Reading a nanobody interface with an actinobacterial integration host factor

The target, integration host factor from Corynebacterium: MALPTLTPGQRKAALDAAHATRTARAQIKRNLKAGTLDPAQVLCSRGDKNIGGITVVQFIAALPRYGRARAKNICTELGIDPGKHLRALGDIQAFRLAHRITPTNKEN

The starting nanobody (VHH): QVQLVESGGALVQPGGSLRLSCAASGFNASSGFNRWYRQAPGKEREWVAGMAHKFGLTSYEDSVKGRFTISRDDARNTVYLQMNSLKPEDTAVYYCNVGRGTEYWGQGTQVTVSS

The site combines helical residues of the target, including Ala40, Leu43, Cys44, Asp91 and Phe95, with loops around Arg46 and Gly90. All three of the nanobody's binding loops (CDR1 to CDR3) reach it, as does framework Trp47. Structures and effects on binding here all come from computational prediction, and none is measured. Numbering is sequential along each chain, with no antibody scheme applied. Every swap is made in the binder, on the running best.

What does Phe33Gln do in CDR1, where the binder's ring rests against target Leu43, Cys44, Asp91, Ala94 and Phe95?

Prediction: The modelled interface improves, and this design becomes the running best. The pose shifts, with Gln33 hydrogen-bonding to the backbone of target Cys44 and lying against Arg46. Binder Arg35 gives up its salt bridge with target Asp91 but bonds to the Arg87 backbone, while binder Tyr37 bonds to the target's Gly47 backbone. An amide may suit this partly polar patch better than a ring.

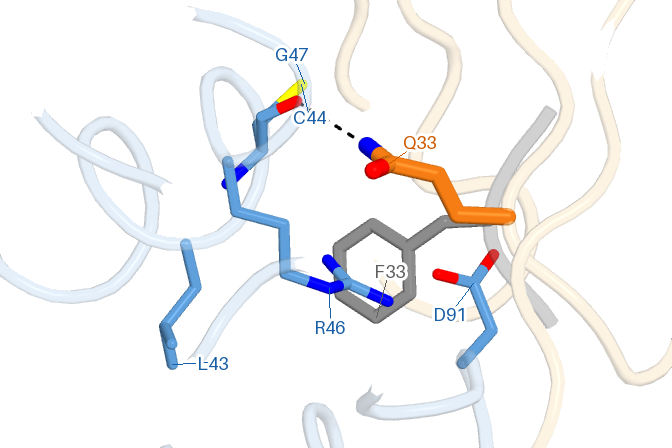
Phe33Gln near target Leu43, Cys44, Arg46 and Asp91, with the old side chain gray, the new one orange and target residues blue. Only one of the repeated predictions is pictured each time, with dashes for its possible hydrogen bonds; a bond that most other predictions lack is treated as absent in the text.

Binder Leu57, in CDR2, touches target Ala40 and Cys44. How does Leu57Val fare?

Prediction: It is a much poorer predicted binder, with no reliable placement on the target. Valine is shorter and branches next to the backbone, so it may fail to reach these small residues.

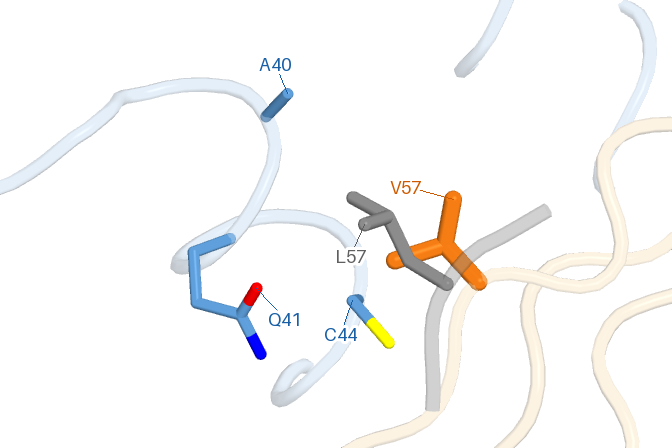
Leu57Val beside target Ala40, Gln41 and Cys44.

What follows from Lys54Arg, at a CDR2 residue lying against target Asp91 and Phe95?

Prediction: The modelled interface deteriorates sharply, and the binder's position becomes uncertain. The positive charge is retained, and the contacts do not explain the loss.

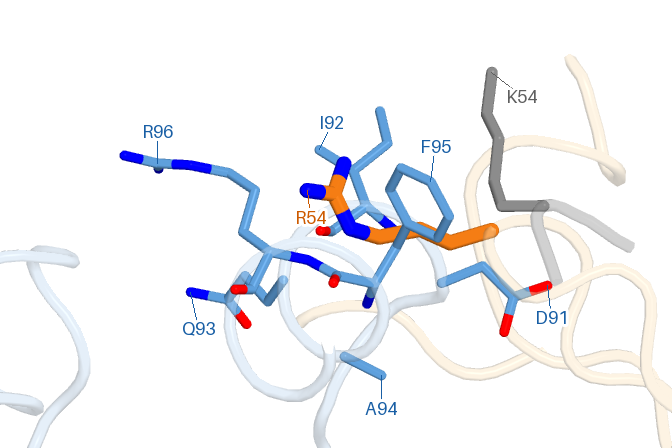
Lys54Arg near target Asp91 and Phe95.

Binder Gly32 in CDR1 grazes target Gly90 and Asp91, and Gly101 in CDR3 shares a backbone hydrogen bond with target Ala88. What happens with Gly32Lys and Gly101Asp together?

Prediction: The pair is expected to hurt badly, and no convincing complex emerges. Either new side chain could crowd a close approach or restrict its loop.

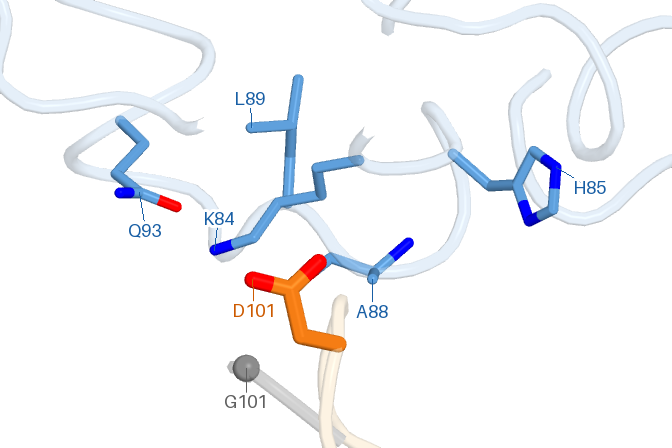
Gly101Asp near target His85, Ala88 and Leu89.

Does Gly56Asn matter, at a CDR2 position with no lasting target contact?

Prediction: This design is a far poorer predicted binder and lacks a dependable pose. No direct contact accounts for that.

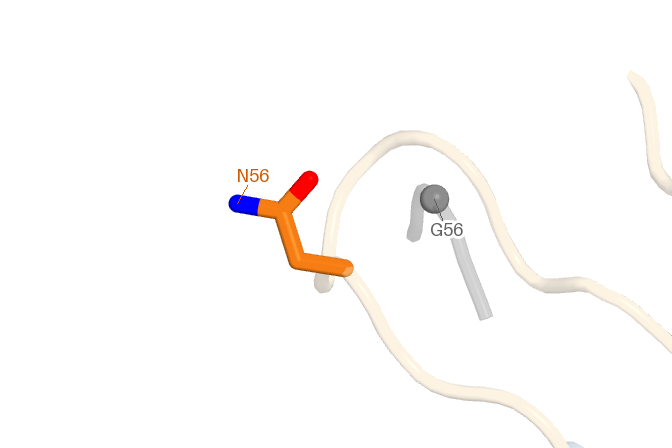
Gly56Asn, with no target residue close enough to draw.

In CDR3, Gly99 brushes target Arg87, Leu89 and Gly90, while Arg100 brushes Ala88 and Gly90. What comes of Gly99Ser with Arg100Tyr?

Prediction: The modelled interface deteriorates greatly, leaving the placement unresolved. The loop loses both a flexible residue and a charge, and the two effects cannot be separated.

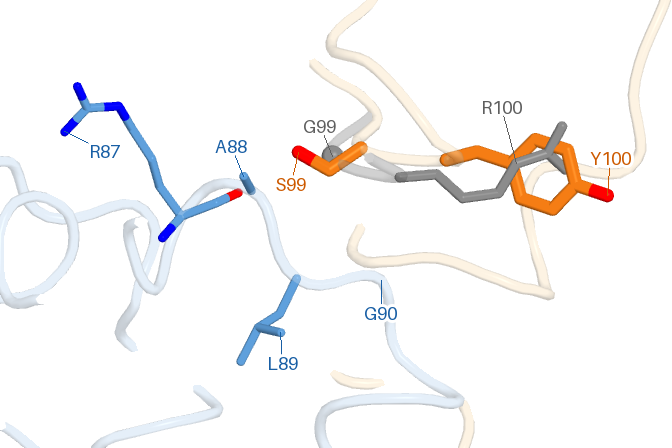
Gly99Ser and Arg100Tyr beside target Arg87, Ala88, Leu89 and Gly90.

What about Gly99Asn alone, at the same glycine skimming target Arg87, Leu89 and Gly90?

Prediction: It is a much better predicted binder and takes over as the running best. In a shifted pose, Asn99 hydrogen-bonds to the backbone of target Leu89, rests on Gly90 and bonds to Asp91 through its own backbone. Binder Arg35 recovers its salt bridge with target Asp91, and binder Gln33 leaves the target's Cys44 backbone to bond with Arg46 and lie against Asp91. A short amide probably suits this loop because it can pair with exposed backbone.

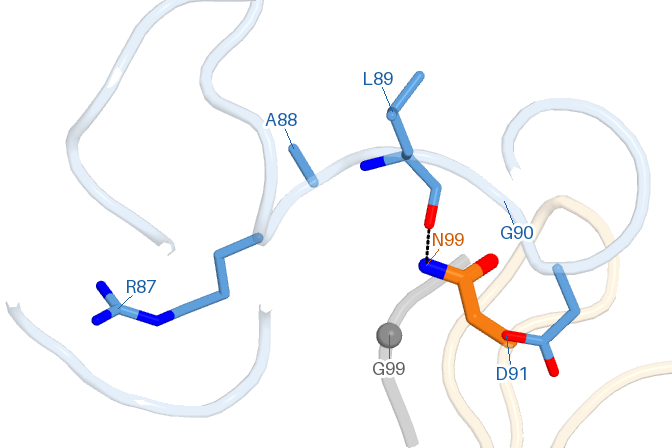
Gly99Asn beside target Leu89, Gly90 and Asp91.

Binder Asn28, in CDR1, makes no consistent contact with the target. What is the effect of Asn28Thr?

Prediction: The swap is expected to hurt severely, with no trustworthy pose remaining. The contacts offer no reason, though a branched side chain might alter the loop's shape.

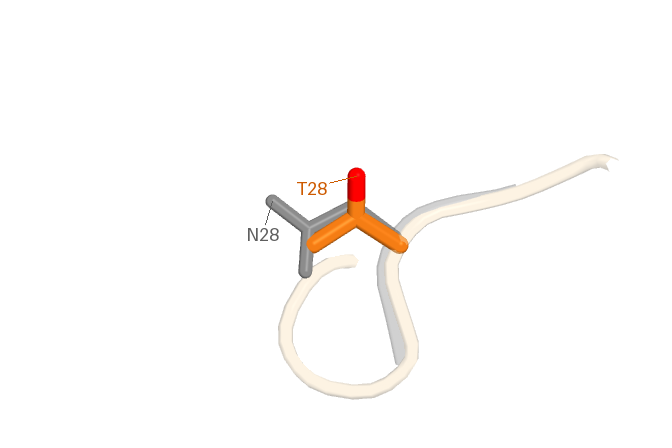
Asn28Thr, with no target residue within drawing range.

How do Val98Gln and Asn99Arg fare in CDR3, where Val98 lightly touches target Asp91 and Asn99 engages Leu89, Gly90 and Asp91?

Prediction: Together they make a far poorer predicted binder that cannot be placed with confidence. Losing the asparagine's fit is a plausible cause, but the swap at 98 could also contribute.

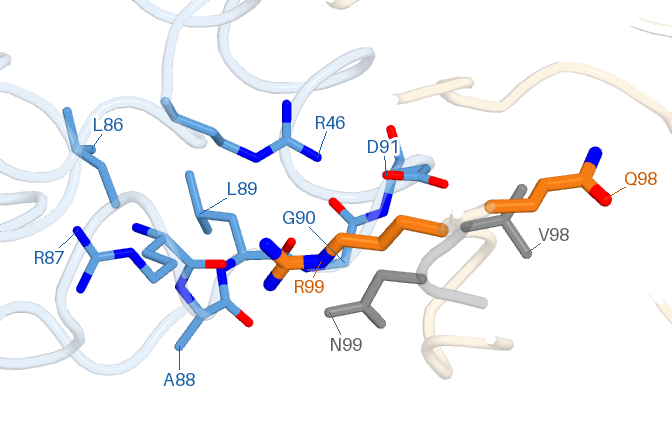
Val98Gln and Asn99Arg near target Arg46, Leu89, Gly90 and Asp91.

The ring of binder Phe55, in CDR2, sits against target Ala40, Phe95, Ala98 and His99. What does Phe55Leu do?

Prediction: The modelled interface deteriorates markedly, and no clear binding mode survives. Leucine is still hydrophobic, but probably cannot replace a broad, flat ring next to the target's aromatic side chains.

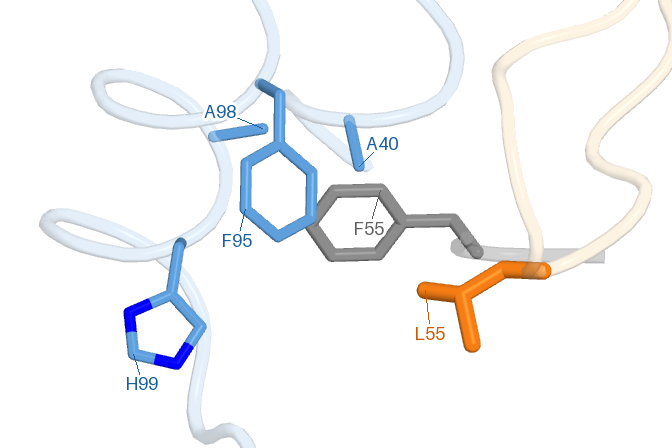
Phe55Leu among target Ala40, Phe95, Ala98 and His99.

With Asn99 in place, binder Lys54 touches just target Phe95. How does Lys54Arg fare in this setting?

Prediction: The modelled interface is essentially unchanged, and the running best keeps lysine. Arg54 also lies on target Phe95, as either long side chain can. The same swap was damaging earlier, so its effect appears to depend on the rest of the interface.

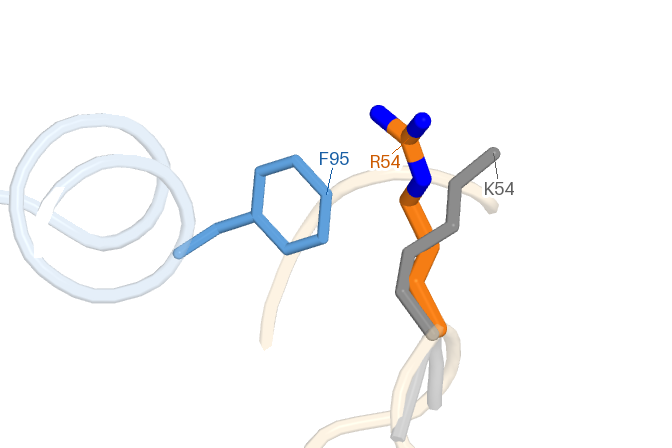
Lys54Arg against target Phe95.

In CDR2, Leu57 contacts target Ala40 and Cys44, while Ser59 hydrogen-bonds to the target's Cys44 backbone and touches Ser45. What results from Leu57Asp plus Ser59Ala?

Prediction: These swaps are expected to hurt greatly, and the pose becomes unreliable. One puts a charge at a nonpolar contact and the other removes a bonding hydroxyl, so either could be responsible.

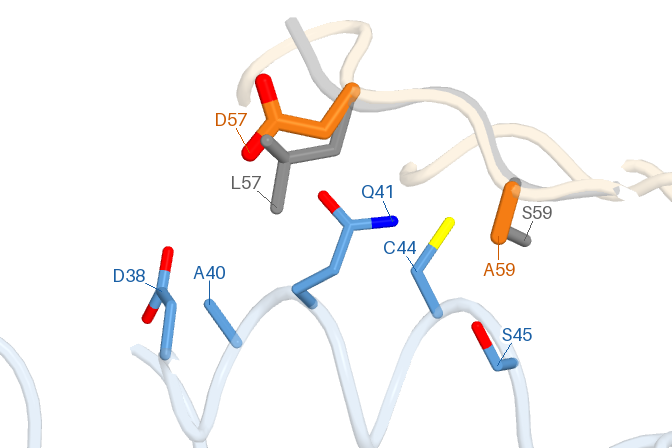
Leu57Asp and Ser59Ala near target Ala40, Gln41, Cys44 and Ser45.

Binder Arg35, in CDR1, pairs with target Asp91 but also sits near the positive Arg46. Binder Asn99 holds the target's Leu89 to Asp91 stretch. What happens with Arg35Glu and Asn99Thr?

Prediction: The result is a much poorer predicted binder with no settled position. Glutamate might attract target Arg46 but would repel Asp91, and threonine lacks asparagine's amide. Neither swap is tested alone.

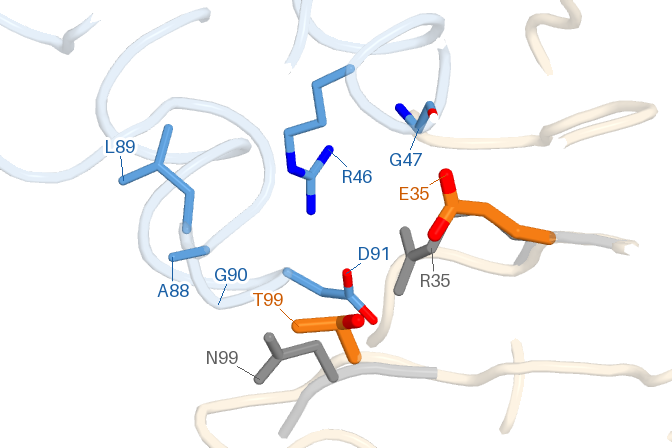
Arg35Glu and Asn99Thr near target Arg46, Leu89, Gly90 and Asp91.

What do Ser31Asp and Gln33Ser do in CDR1, where Ser31 has no regular target contact and Gln33 bonds to target Arg46 and rests on Asp91?

Prediction: The modelled interface deteriorates heavily, with no credible pose. Serine may be too short to span the glutamine's partners, although the added charge at 31 may also matter.

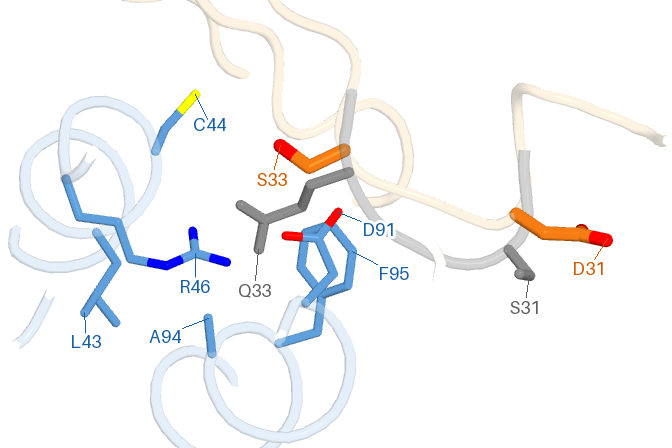
Ser31Asp and Gln33Ser, with target Cys44, Arg46 and Asp91 among the residues drawn.

In CDR2, Ala52 touches target Cys44 and Gly56 has no stable contact. How does Ala52Met with Gly56Asn fare?

Prediction: The combination is expected to help, and both swaps enter the running best. Met52 reaches target Leu43 as well as Cys44, while Asn56 stays clear of the target. Extra hydrophobic packing is a likely reason, but Ala52Met is never tried alone, and the earlier loss with Gly56Asn came before Asn99 was present.

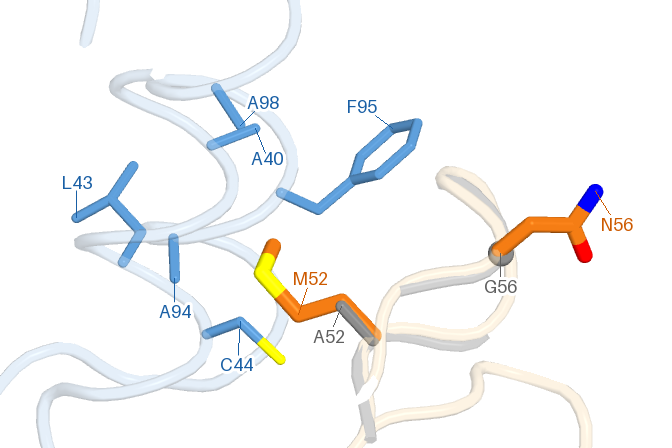
Ala52Met and Gly56Asn, with target Leu43, Cys44 and Phe95 among the residues drawn.

Binder Phe55 now lies against target Phe95, Ala98 and His99. What follows from Phe55Pro?

Prediction: This is a far poorer predicted binder, and its placement is in doubt. Proline removes the aromatic surface and constrains the backbone, either of which could unsettle CDR2.

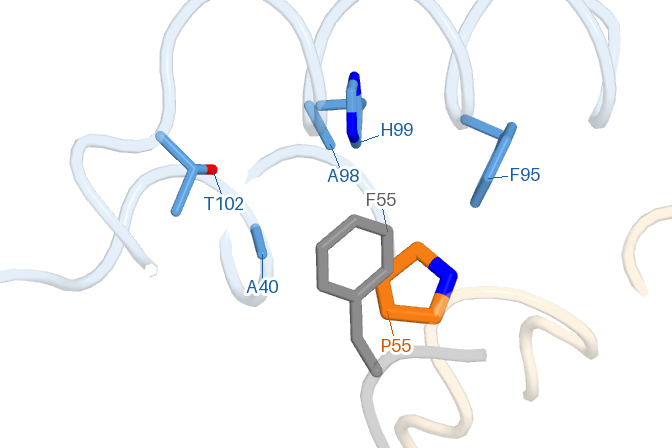
Phe55Pro near target Phe95, Ala98 and His99.

And Phe55Leu, replacing that same ring on target Phe95, Ala98 and His99 now that the binder carries Met52 and Asn56?

Prediction: The swap is expected to hurt substantially. The pose shifts, Leu55 ends up against target Gln27, and binder Leu57 loses touch with target Gln41. The ring seems to help hold CDR2 on its patch.

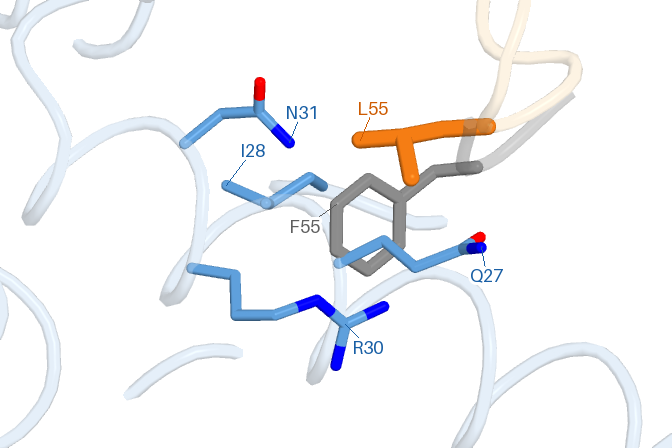
Phe55Leu near target Gln27, Ile28, Arg30 and Asn31.

Binder Val98, in CDR3, only skims target Asp91. What is the effect of Val98Ala?

Prediction: The modelled interface deteriorates. Ala98 still skims target Asp91, but binder Gln33 abandons that aspartate for the backbones of target Leu43 and Cys44, and binder Met52 gains a contact with the target's own Ala98. Valine may act indirectly, by keeping its neighbours in position.

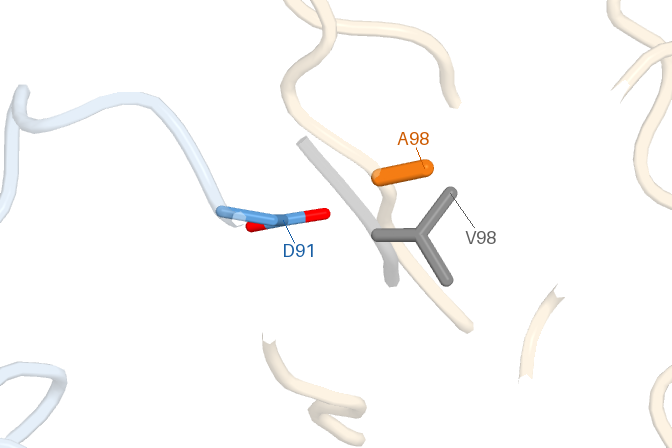
Val98Ala beside target Asp91.

The best design overall carries Phe33Gln, Ala52Met, Gly56Asn and Gly99Asn. It is a far better predicted binder than the start, and its interface is modelled with confidence.

Its sequence: QVQLVESGGALVQPGGSLRLSCAASGFNASSGQNRWYRQAPGKEREWVAGMMHKFNLTSYEDSVKGRFTISRDDARNTVYLQMNSLKPEDTAVYYCNVNRGTEYWGQGTQVTVSS

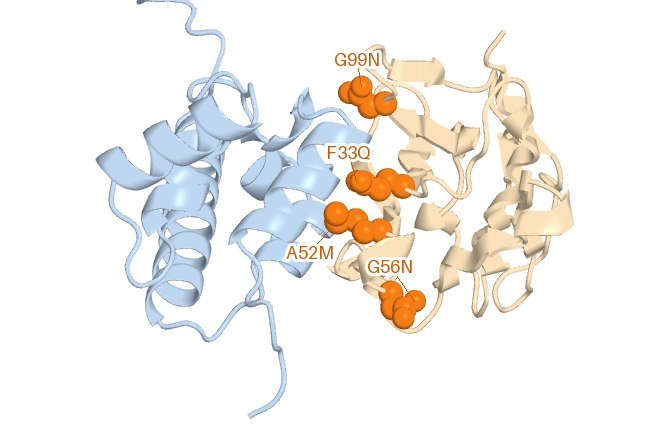
The final complex, with the target pale blue, the binder pale orange and side chains that differ from the start as orange spheres.

The predictions favor polar partners around the target's Arg46, Gly90 and Asp91: glutamine at binder position 33 and asparagine at 99, with Arg35 supplying a salt bridge to Asp91. Along the helices they favor hydrophobic packing, with an aromatic ring at 55 against target Phe95, Ala98 and His99, and leucine at 57 against Ala40, Gln41 and Cys44. Methionine at 52 covers target Leu43 and Cys44, though its benefit is seen only alongside Asn56. Binder Ser59 and the Thr58 backbone add hydrogen bonds, Trp47 covers target Ser45, Gly47 and Asp48, and position 54 accepts lysine or, once Asn99 is present, arginine.

The predictions argue against losing the ring at 55, shortening Leu57 or Val98, and replacing Asn28 with threonine. Charge reversal at 35 and charged replacements for Gly32, Leu57 or Gly101 are also suspect, but are seen only in paired swaps. Even residues that make little or no contact can matter, so each swap needs judging within the design that carries it.